Client: The target is a domain of serine/arginine repetitive matrix protein 1: MTAADTAERFRAAVEKRELASMEALFTENVRLLSPVKFTPFEGRPMVLGLFGVLLRTFQDFRYIGHFEGAALTSTDDTEQPSEILLFKAAVDGKEIHGIDLLQFDEDGLIKEFTVMVRPMSAVQALGAAVLAGLTEDGMA

The starting design is a 64-residue minibinder: MGDDPMTEEEFEKSLTKYIAFAKFLQRVVDDPASSEQQKNAARFIIPFAIQLLKNAIAMYKAQQ

Predicted complex (target, then binder):
Amino acid sequence: MTAADTAERFRAAVEKRELASMEALFTENVRLLSPVKFTPFEGRPMVLGLFGVLLRTFQDFRYIGHFEGAALTSTDDTEQPSEILLFKAAVDGKEIHGIDLLQFDEDGLIKEFTVMVRPMSAVQALGAAVLAGLTEDGMA
Amino acid sequence: MGDDPMTEEEFEKSLTKYIAFAKFLQRVVDDPASSEQQKNAARFIIPFAIQLLKNAIAMYKAQQ
């Protein structure tokens, strides 16, 4: 599977709010770097749990563009295939403007996922909703 | 609306909320009745709650 195929499938899964379609797109040891906390979410189960919360949290989510390229990940010494997906959404009445940086392994699977969001108030609104969702799921 | 500066009341409410979340999650970790899965989730979520608290403080200080 190519990086472009994976990115297209990821975008479709988000638009359809279809969590089950995402599992096959990530490496087992995928790392997600959030706009809230420096230390990554690590491993496919944890990252899928986070996406379960995100998919039910975002309102009016839409992709507004993309870029393709290559860049270093947080850990690799060589550039990896990479895609930037631009998006807009809302959470609790706050407009979210952000980018998803997807970086791929040699099999075209997502090994690292970096989310960047503006402005600061949007970061906090999204973070608060994620905290509530992770707590709800973890205590169920 | 939008990007308005955080009021002192909004800031205090935000602090109260994140501290309450952190305290609740710590009680789950400490409670013998909690399952291991609940304890592990709480241990994972506590640092996230603490970072949201720190962010709120930093944002409010930056407005002063």

Where do they meet?

Consultant: Two binder helices lie against a largely nonpolar helical stretch of the target, from M120 to M139. The second also reaches the target loop carrying V36, K37 and F41, while the binder's N-terminal loop sits near target P119 and S121. All structures and outcomes here are computed predictions, and real binding may differ.

Client: Each round is compared with the best design so far, the template. Binder M59, on the second helix, touches target M120, S121 and Q124. Tell me plainly whether M59V helps or harms binding.

Consultant: Harms, by the prediction. Valine keeps only the contact with M120, and the binder's first helix loses some packing too. The short, branched side chain probably lacks methionine's reach. The starting design remains the template.

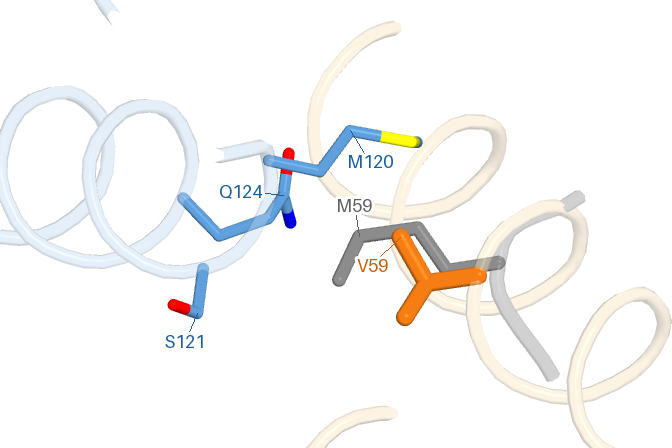
M59V beside target M120, S121 and Q124, with the old side chain gray, the new one orange and target residues blue. Throughout, dashed lines are the polar contacts of just the one model drawn; the text follows the consensus of the predictions, so the two can differ.

Client: Binder V28, on the first helix, rests against target M139. Would V28Q tighten or loosen the grip?

Consultant: Neither, as modelled. Glutamine also meets M139, which suggests this contact does not require a strictly nonpolar side chain. V28 stays.

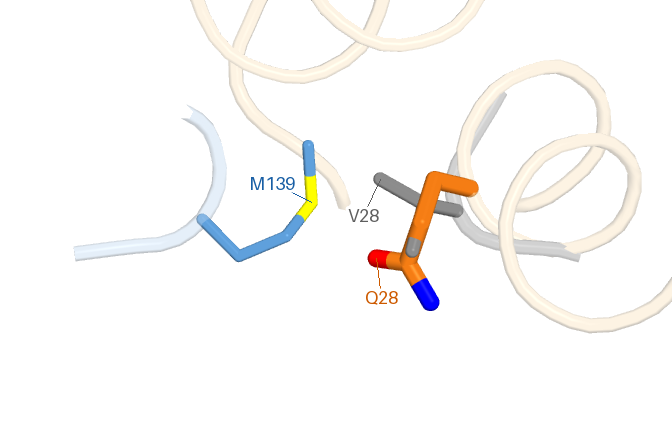
V28Q next to target M139.

Client: On the second helix, binder L52 contacts target V36, G127 and L131, and its backbone hydrogen-bonds to Q124. Suppose L52M were introduced. What would happen to binding?

Consultant: Little change is expected. Methionine retains V36, G127 and the backbone bond, while trading L131 for packing against target Q124 and A128. The exchange seems even, and the template keeps leucine.

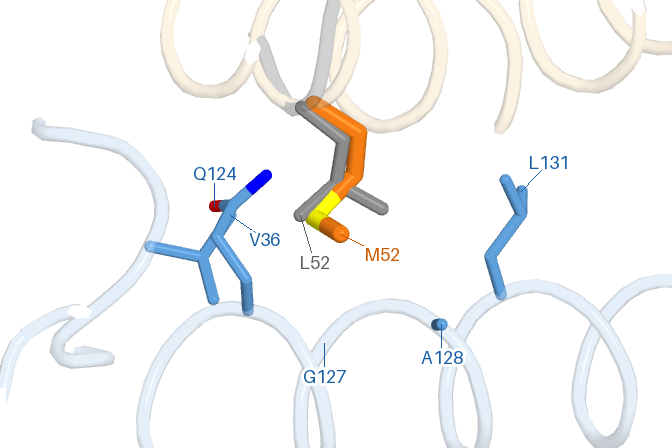
L52M among target V36, Q124, G127, A128 and L131.

Client: Binder G2, in the N-terminal loop, only grazes target K94 and S121. Does G2N help or harm?

Consultant: It helps predicted binding. Asparagine settles against target K94, E95 and P119, hydrogen-bonds to the backbone of E95, and bonds to S121 through both its side chain and its backbone. Its amide probably anchors the loop on a polar patch where glycine has no side chain to offer. G2N joins the template.

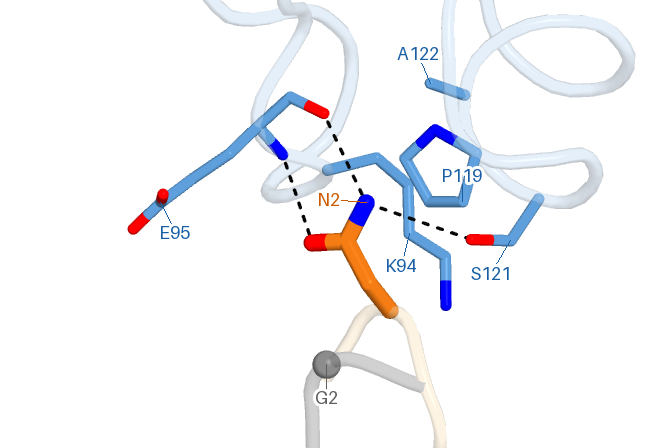
G2N with target K94, E95, P119 and S121.

Client: Binder A49, on the second helix, sits against target L131. Would A49F tighten or loosen the grip?

Consultant: Loosen it greatly, the prediction says. The binder can no longer be placed reliably on the target, so there are no new contacts to describe. A plausible reason is that the ring cannot fit where alanine's methyl group lets the helices approach closely. A49 stays.

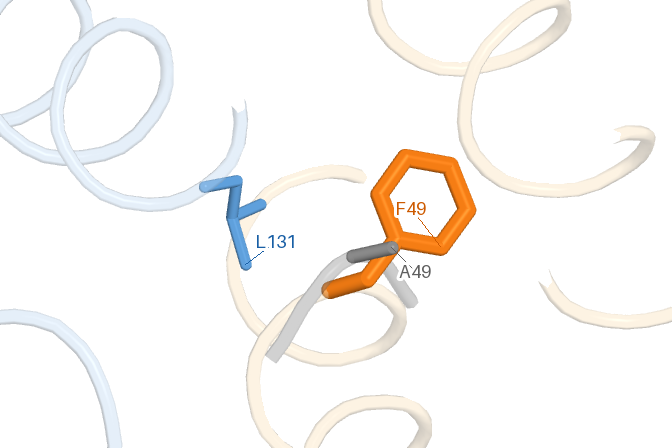
A49F and target L131.

Client: Binder F44, also on the second helix, lies against target F41 and M46. Suppose it became glutamine, F44Q. What then?

Consultant: Binding is expected to improve. Glutamine keeps both contacts and adds a hydrogen bond to the backbone of target E42, which phenylalanine cannot make. Elsewhere, binder Y18 gains a hydrogen bond to target Q124 and binder I45 reaches target M46, although binder N2 and V28 give up some contact. Glutamine may suit this spot because its methylene groups pack while its amide meets the loop backbone. F44Q is carried forward with G2N.

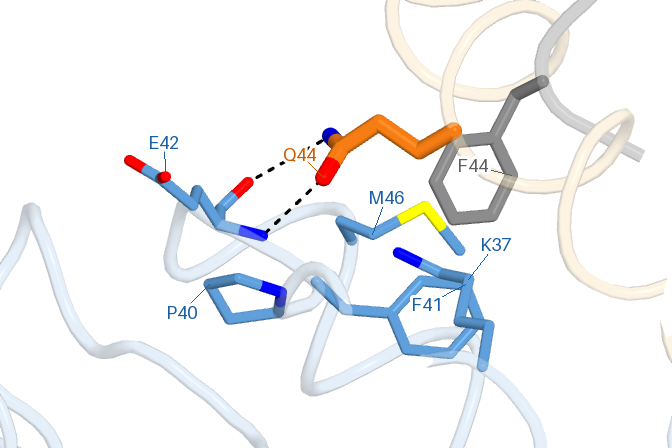
F44Q beside target F41, E42 and M46.

Client: Binder F48, midway along the second helix, bridges target V36, K37 and F41 in the loop and G127, V130 and L131 in the helix. Tell me plainly whether F48S helps or harms.

Consultant: Harms, and the predicted loss is large. Serine only brushes the loop residues and no longer reaches the helix. Such a small polar group presumably leaves a hydrophobic pocket empty, and new contacts from binder N2 and Q44 do not compensate. The template keeps F48.

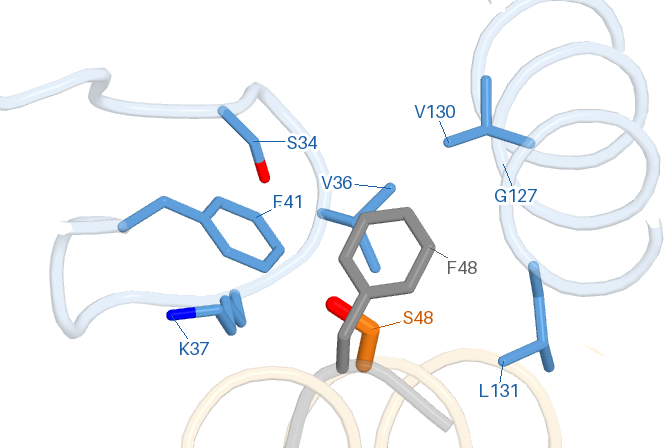
F48S with target V36, K37, F41, G127, V130 and L131.

Client: Binder Q44 now touches target F41 and M46 and bonds to the E42 backbone. Would Q44H tighten or loosen the grip?

Consultant: Loosen it, as modelled. Histidine makes the same contacts, hydrogen bond included, so that bond alone cannot explain glutamine's advantage. Binder Y18 loses its bond to target Q124, and the rigid ring may seat the binder differently, but the cause is uncertain. Q44 stays.

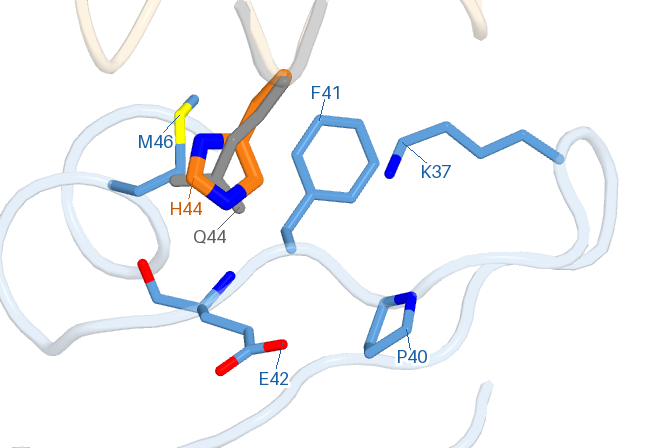
Q44H beside target F41, E42 and M46.

Client: Back to binder F48, lodged between the target's loop and helix. Suppose F48L were introduced. What would happen?

Consultant: Probably little change in predicted binding. Leucine holds target V36, F41 and L131 but lets go of K37, G127 and V130. Binder N2 gains a backbone bond to target K94, while binder Y18 loses its bond to target Q124. Leucine seems large and nonpolar enough to span the pocket. The template is unchanged.

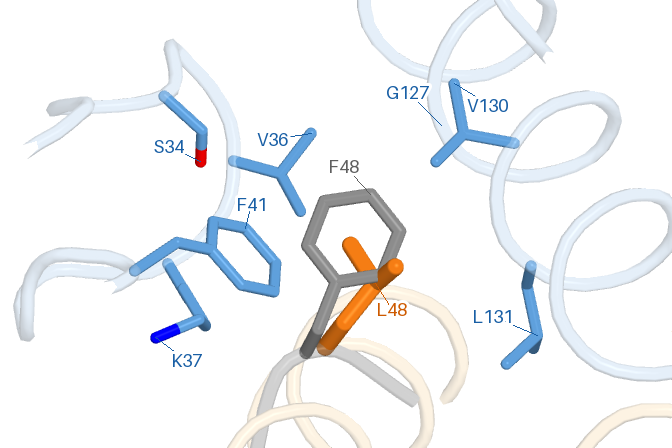
F48L among target V36, K37, F41, V130 and L131.

Client: Binder L25, on the first helix, makes only glancing contact with target M139. Does L25H help or harm?

Consultant: Helps, according to the prediction. Histidine lies against target T135 and hydrogen-bonds to it, and neighbouring binder F24 now reaches target G138. The likely gain is that an underused nonpolar side chain becomes a partner for a polar threonine. L25H joins G2N and F44Q in the template.

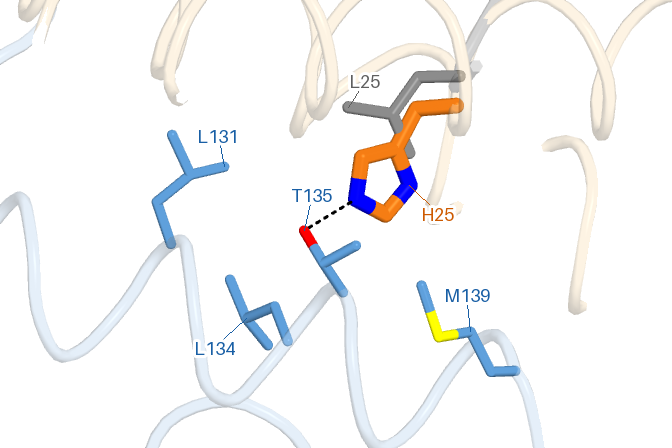
L25H near target L131, L134, T135 and M139.

Client: Binder A49 still faces target L131. Would A49Y tighten or loosen the grip?

Consultant: It is predicted to loosen it sharply. Tyrosine still touches L131, but binder F24 comes away from target G138 and M139, and binder Y18 loses its bond to target Q124. New packing by binder H25 and N55 does not offset this. As with phenylalanine, the ring probably wedges the helices apart. Alanine stays.

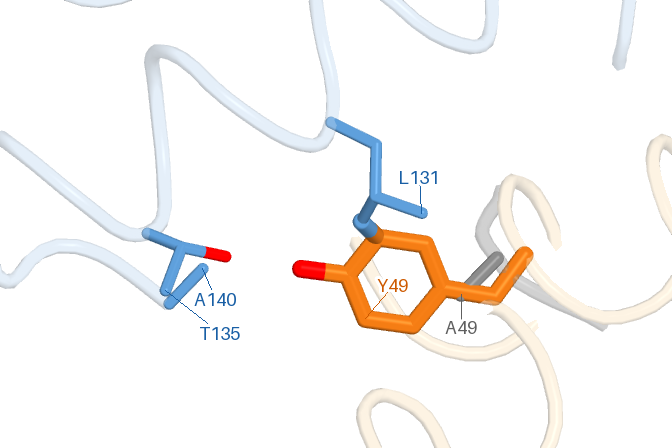
A49Y with target L131, T135 and A140.

Client: Binder F48 has its ring among target V36, K37, F41, G127, V130 and L131. Suppose F48Y were introduced. How would binding respond?

Consultant: It is expected to be much the same. Tyrosine reproduces all those contacts, so the pocket appears to accept the hydroxyl without rewarding it. F48 remains.

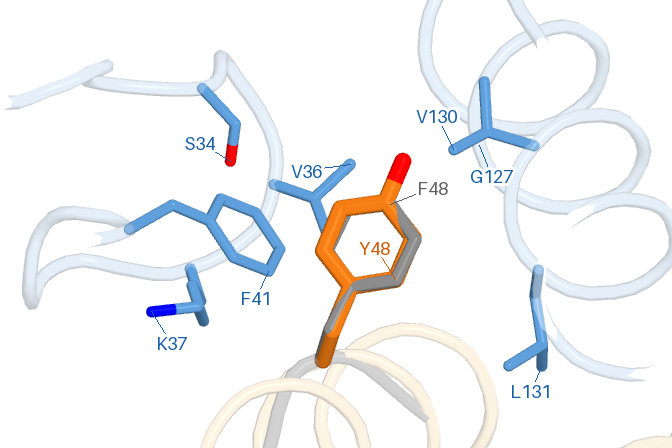
F48Y among target V36, K37, F41, G127, V130 and L131.

Client: Binder Q37, early in the second helix, touches target P45. Tell me plainly whether Q37L helps or harms.

Consultant: Neither, really, in the prediction. Leucine touches P45 as well. At this edge of the interface, a greasier side chain probably buries little extra surface. The template keeps Q37.

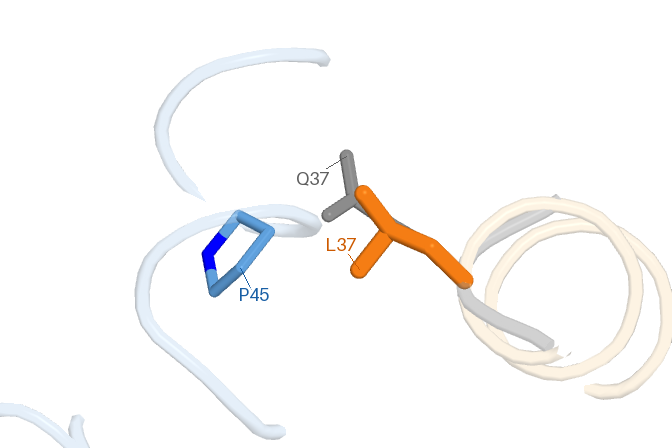
Q37L next to target P45.

Client: Binder M1, at the tip of the N-terminal loop, hydrogen-bonds through its backbone to target K94. Would M1E tighten or loosen the grip?

Consultant: Neither is expected. Glutamate hardly meets K94, while binder N2 picks up a backbone bond to it. Opposite charges might suggest a salt bridge, but none appears, perhaps because the chain end is mobile. M1 stays.

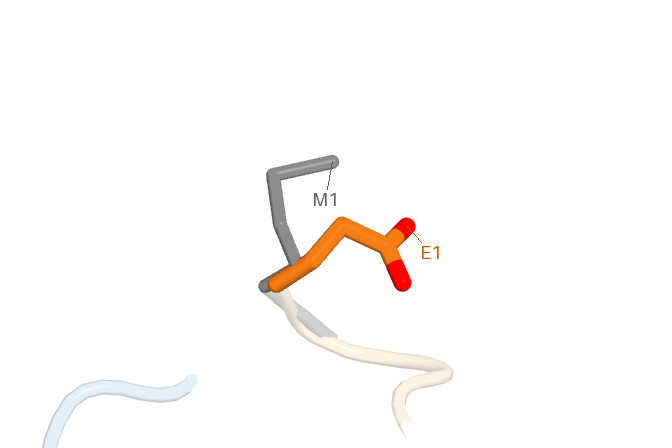
M1E, with no target residue close enough to be drawn.

Client: Binder F48 still spans the pocket from target V36 and F41 to L131. Suppose F48L were introduced now that the template carries H25. What would happen?

Consultant: Again, little change in computed binding. Leucine keeps V36, F41 and L131. Binder P47 loses touch with target K37, and binder N2 gains the backbone bond to target K94. The tolerance for leucine appears to hold with or without H25, and the mutation is not carried forward.

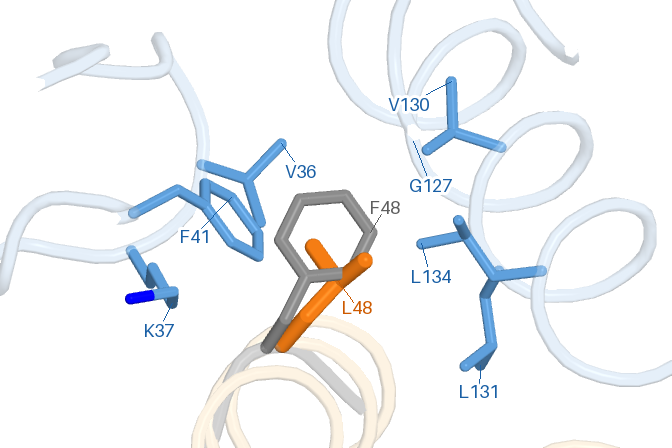
F48L with target V36, K37, F41, L131 and L134.

Client: Binder F21, on the first helix, covers target L131, A132 and T135. Does F21M help or harm?

Consultant: Neither, as modelled. Methionine covers the same residues, which suggests the patch needs nonpolar bulk and has no special need for a ring. F21 stays.

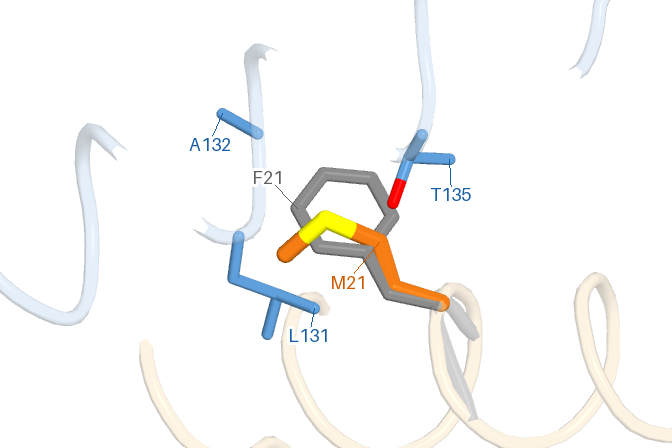
F21M against target L131, A132 and T135.

Client: Binder L52 meets target V36, G127 and L131, with its backbone bonded to Q124. Would L52T tighten or loosen the grip?

Consultant: Likely neither, by the prediction. Threonine retains only L131 and the backbone bond. Binder Y18 and N55 lose their bonds to target Q124, while binder N2 gains one to target K94 and binder M59 reaches target S121. Those gains may offset the losses, though the contacts do not clearly explain the tie. L52 remains.

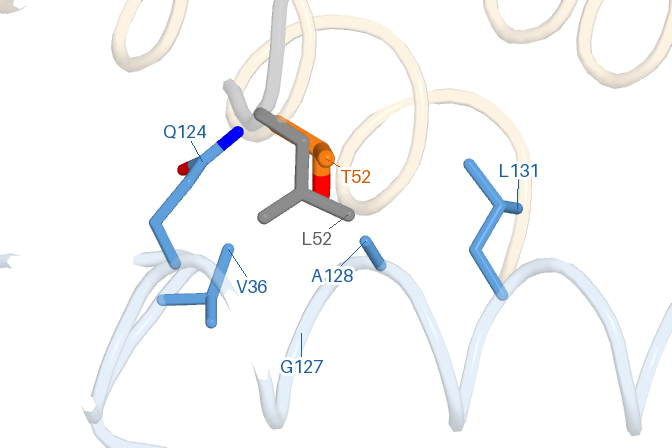
L52T among target V36, Q124, G127, A128 and L131.

Client: Suppose F48M replaced the binder's ring between the target's V36 loop and L131 helix. What would happen to binding?

Consultant: Hardly any change is predicted. Methionine reaches target V36, F41, V130 and L131, although binder P47 slips away from target K37. A flexible hydrophobic chain seems to fill the pocket adequately. The template keeps phenylalanine.

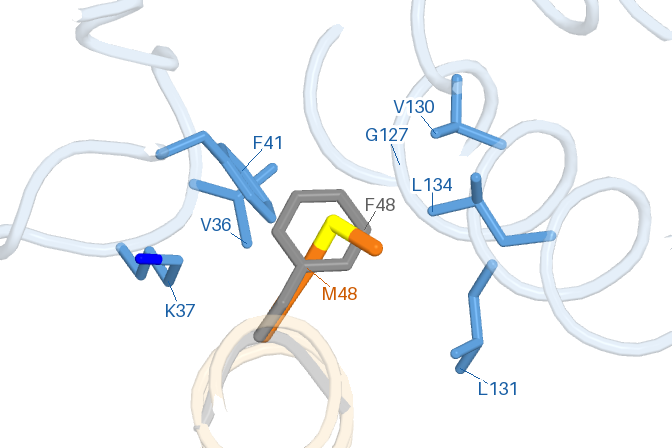
F48M with target V36, K37, F41, V130 and L131.

Client: Binder F21 still lies across target L131, A132 and T135. Tell me plainly whether F21L helps or harms.

Consultant: Neither, going by the prediction. Leucine gives up A132 but holds L131 and T135, which is apparently enough. F21 stays.

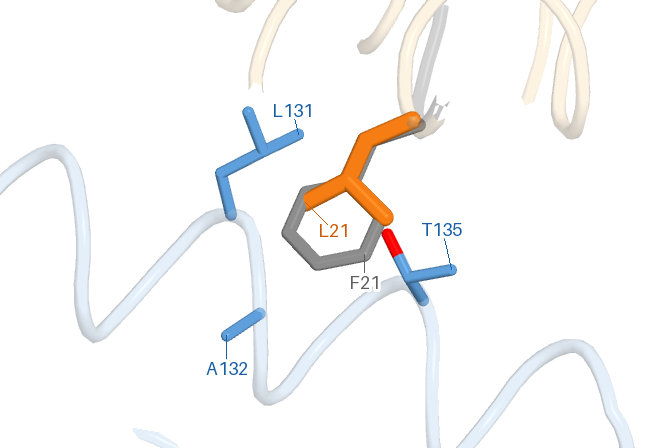
F21L against target L131, A132 and T135.

Client: Which design comes out best overall?

Consultant: The one carrying G2N, L25H and F44Q. It is predicted to bind far better than the start, with a confidently modelled interface. Its sequence is: MNDDPMTEEEFEKSLTKYIAFAKFHQRVVDDPASSEQQKNAARQIIPFAIQLLKNAIAMYKAQQ

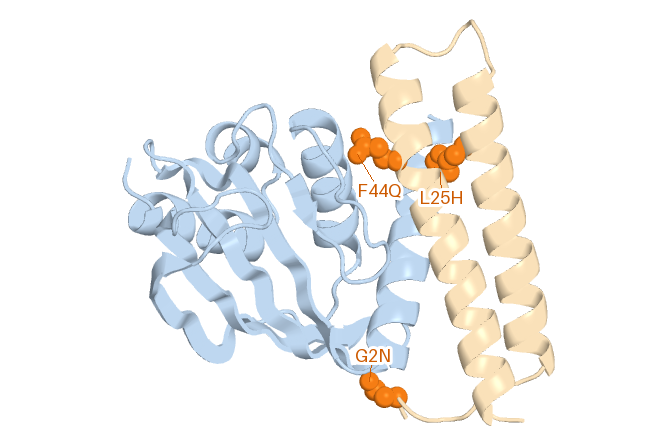
The whole final complex, with the target pale blue, the binder pale orange and the side chains changed by G2N, L25H and F44Q as orange spheres.

Client: So what does this target want from a binder?

Consultant: The predictions favor a snug hydrophobic core around target L131. Binder position 48 needs a sizeable, mostly nonpolar side chain reaching from there to target V36 and F41, and phenylalanine, tyrosine, leucine and methionine serve about equally. Next door, position 49 does best as a small alanine. Position 21 accepts phenylalanine, methionine or leucine, position 52 accepts leucine, methionine or threonine, and position 59 prefers methionine to valine.

Around that core, they favor polar binder residues with a hydrogen-bonding partner in reach: N2 for the backbone of target E95, H25 for target T135, and Q44 for the backbone of target E42. The mutations tried at binder positions 1, 28 and 37 make little predicted difference. Above all, the predictions argue against an aromatic ring at 49 or a small polar residue at 48, and less strongly against shortening 59 or replacing glutamine at 44 with histidine or phenylalanine.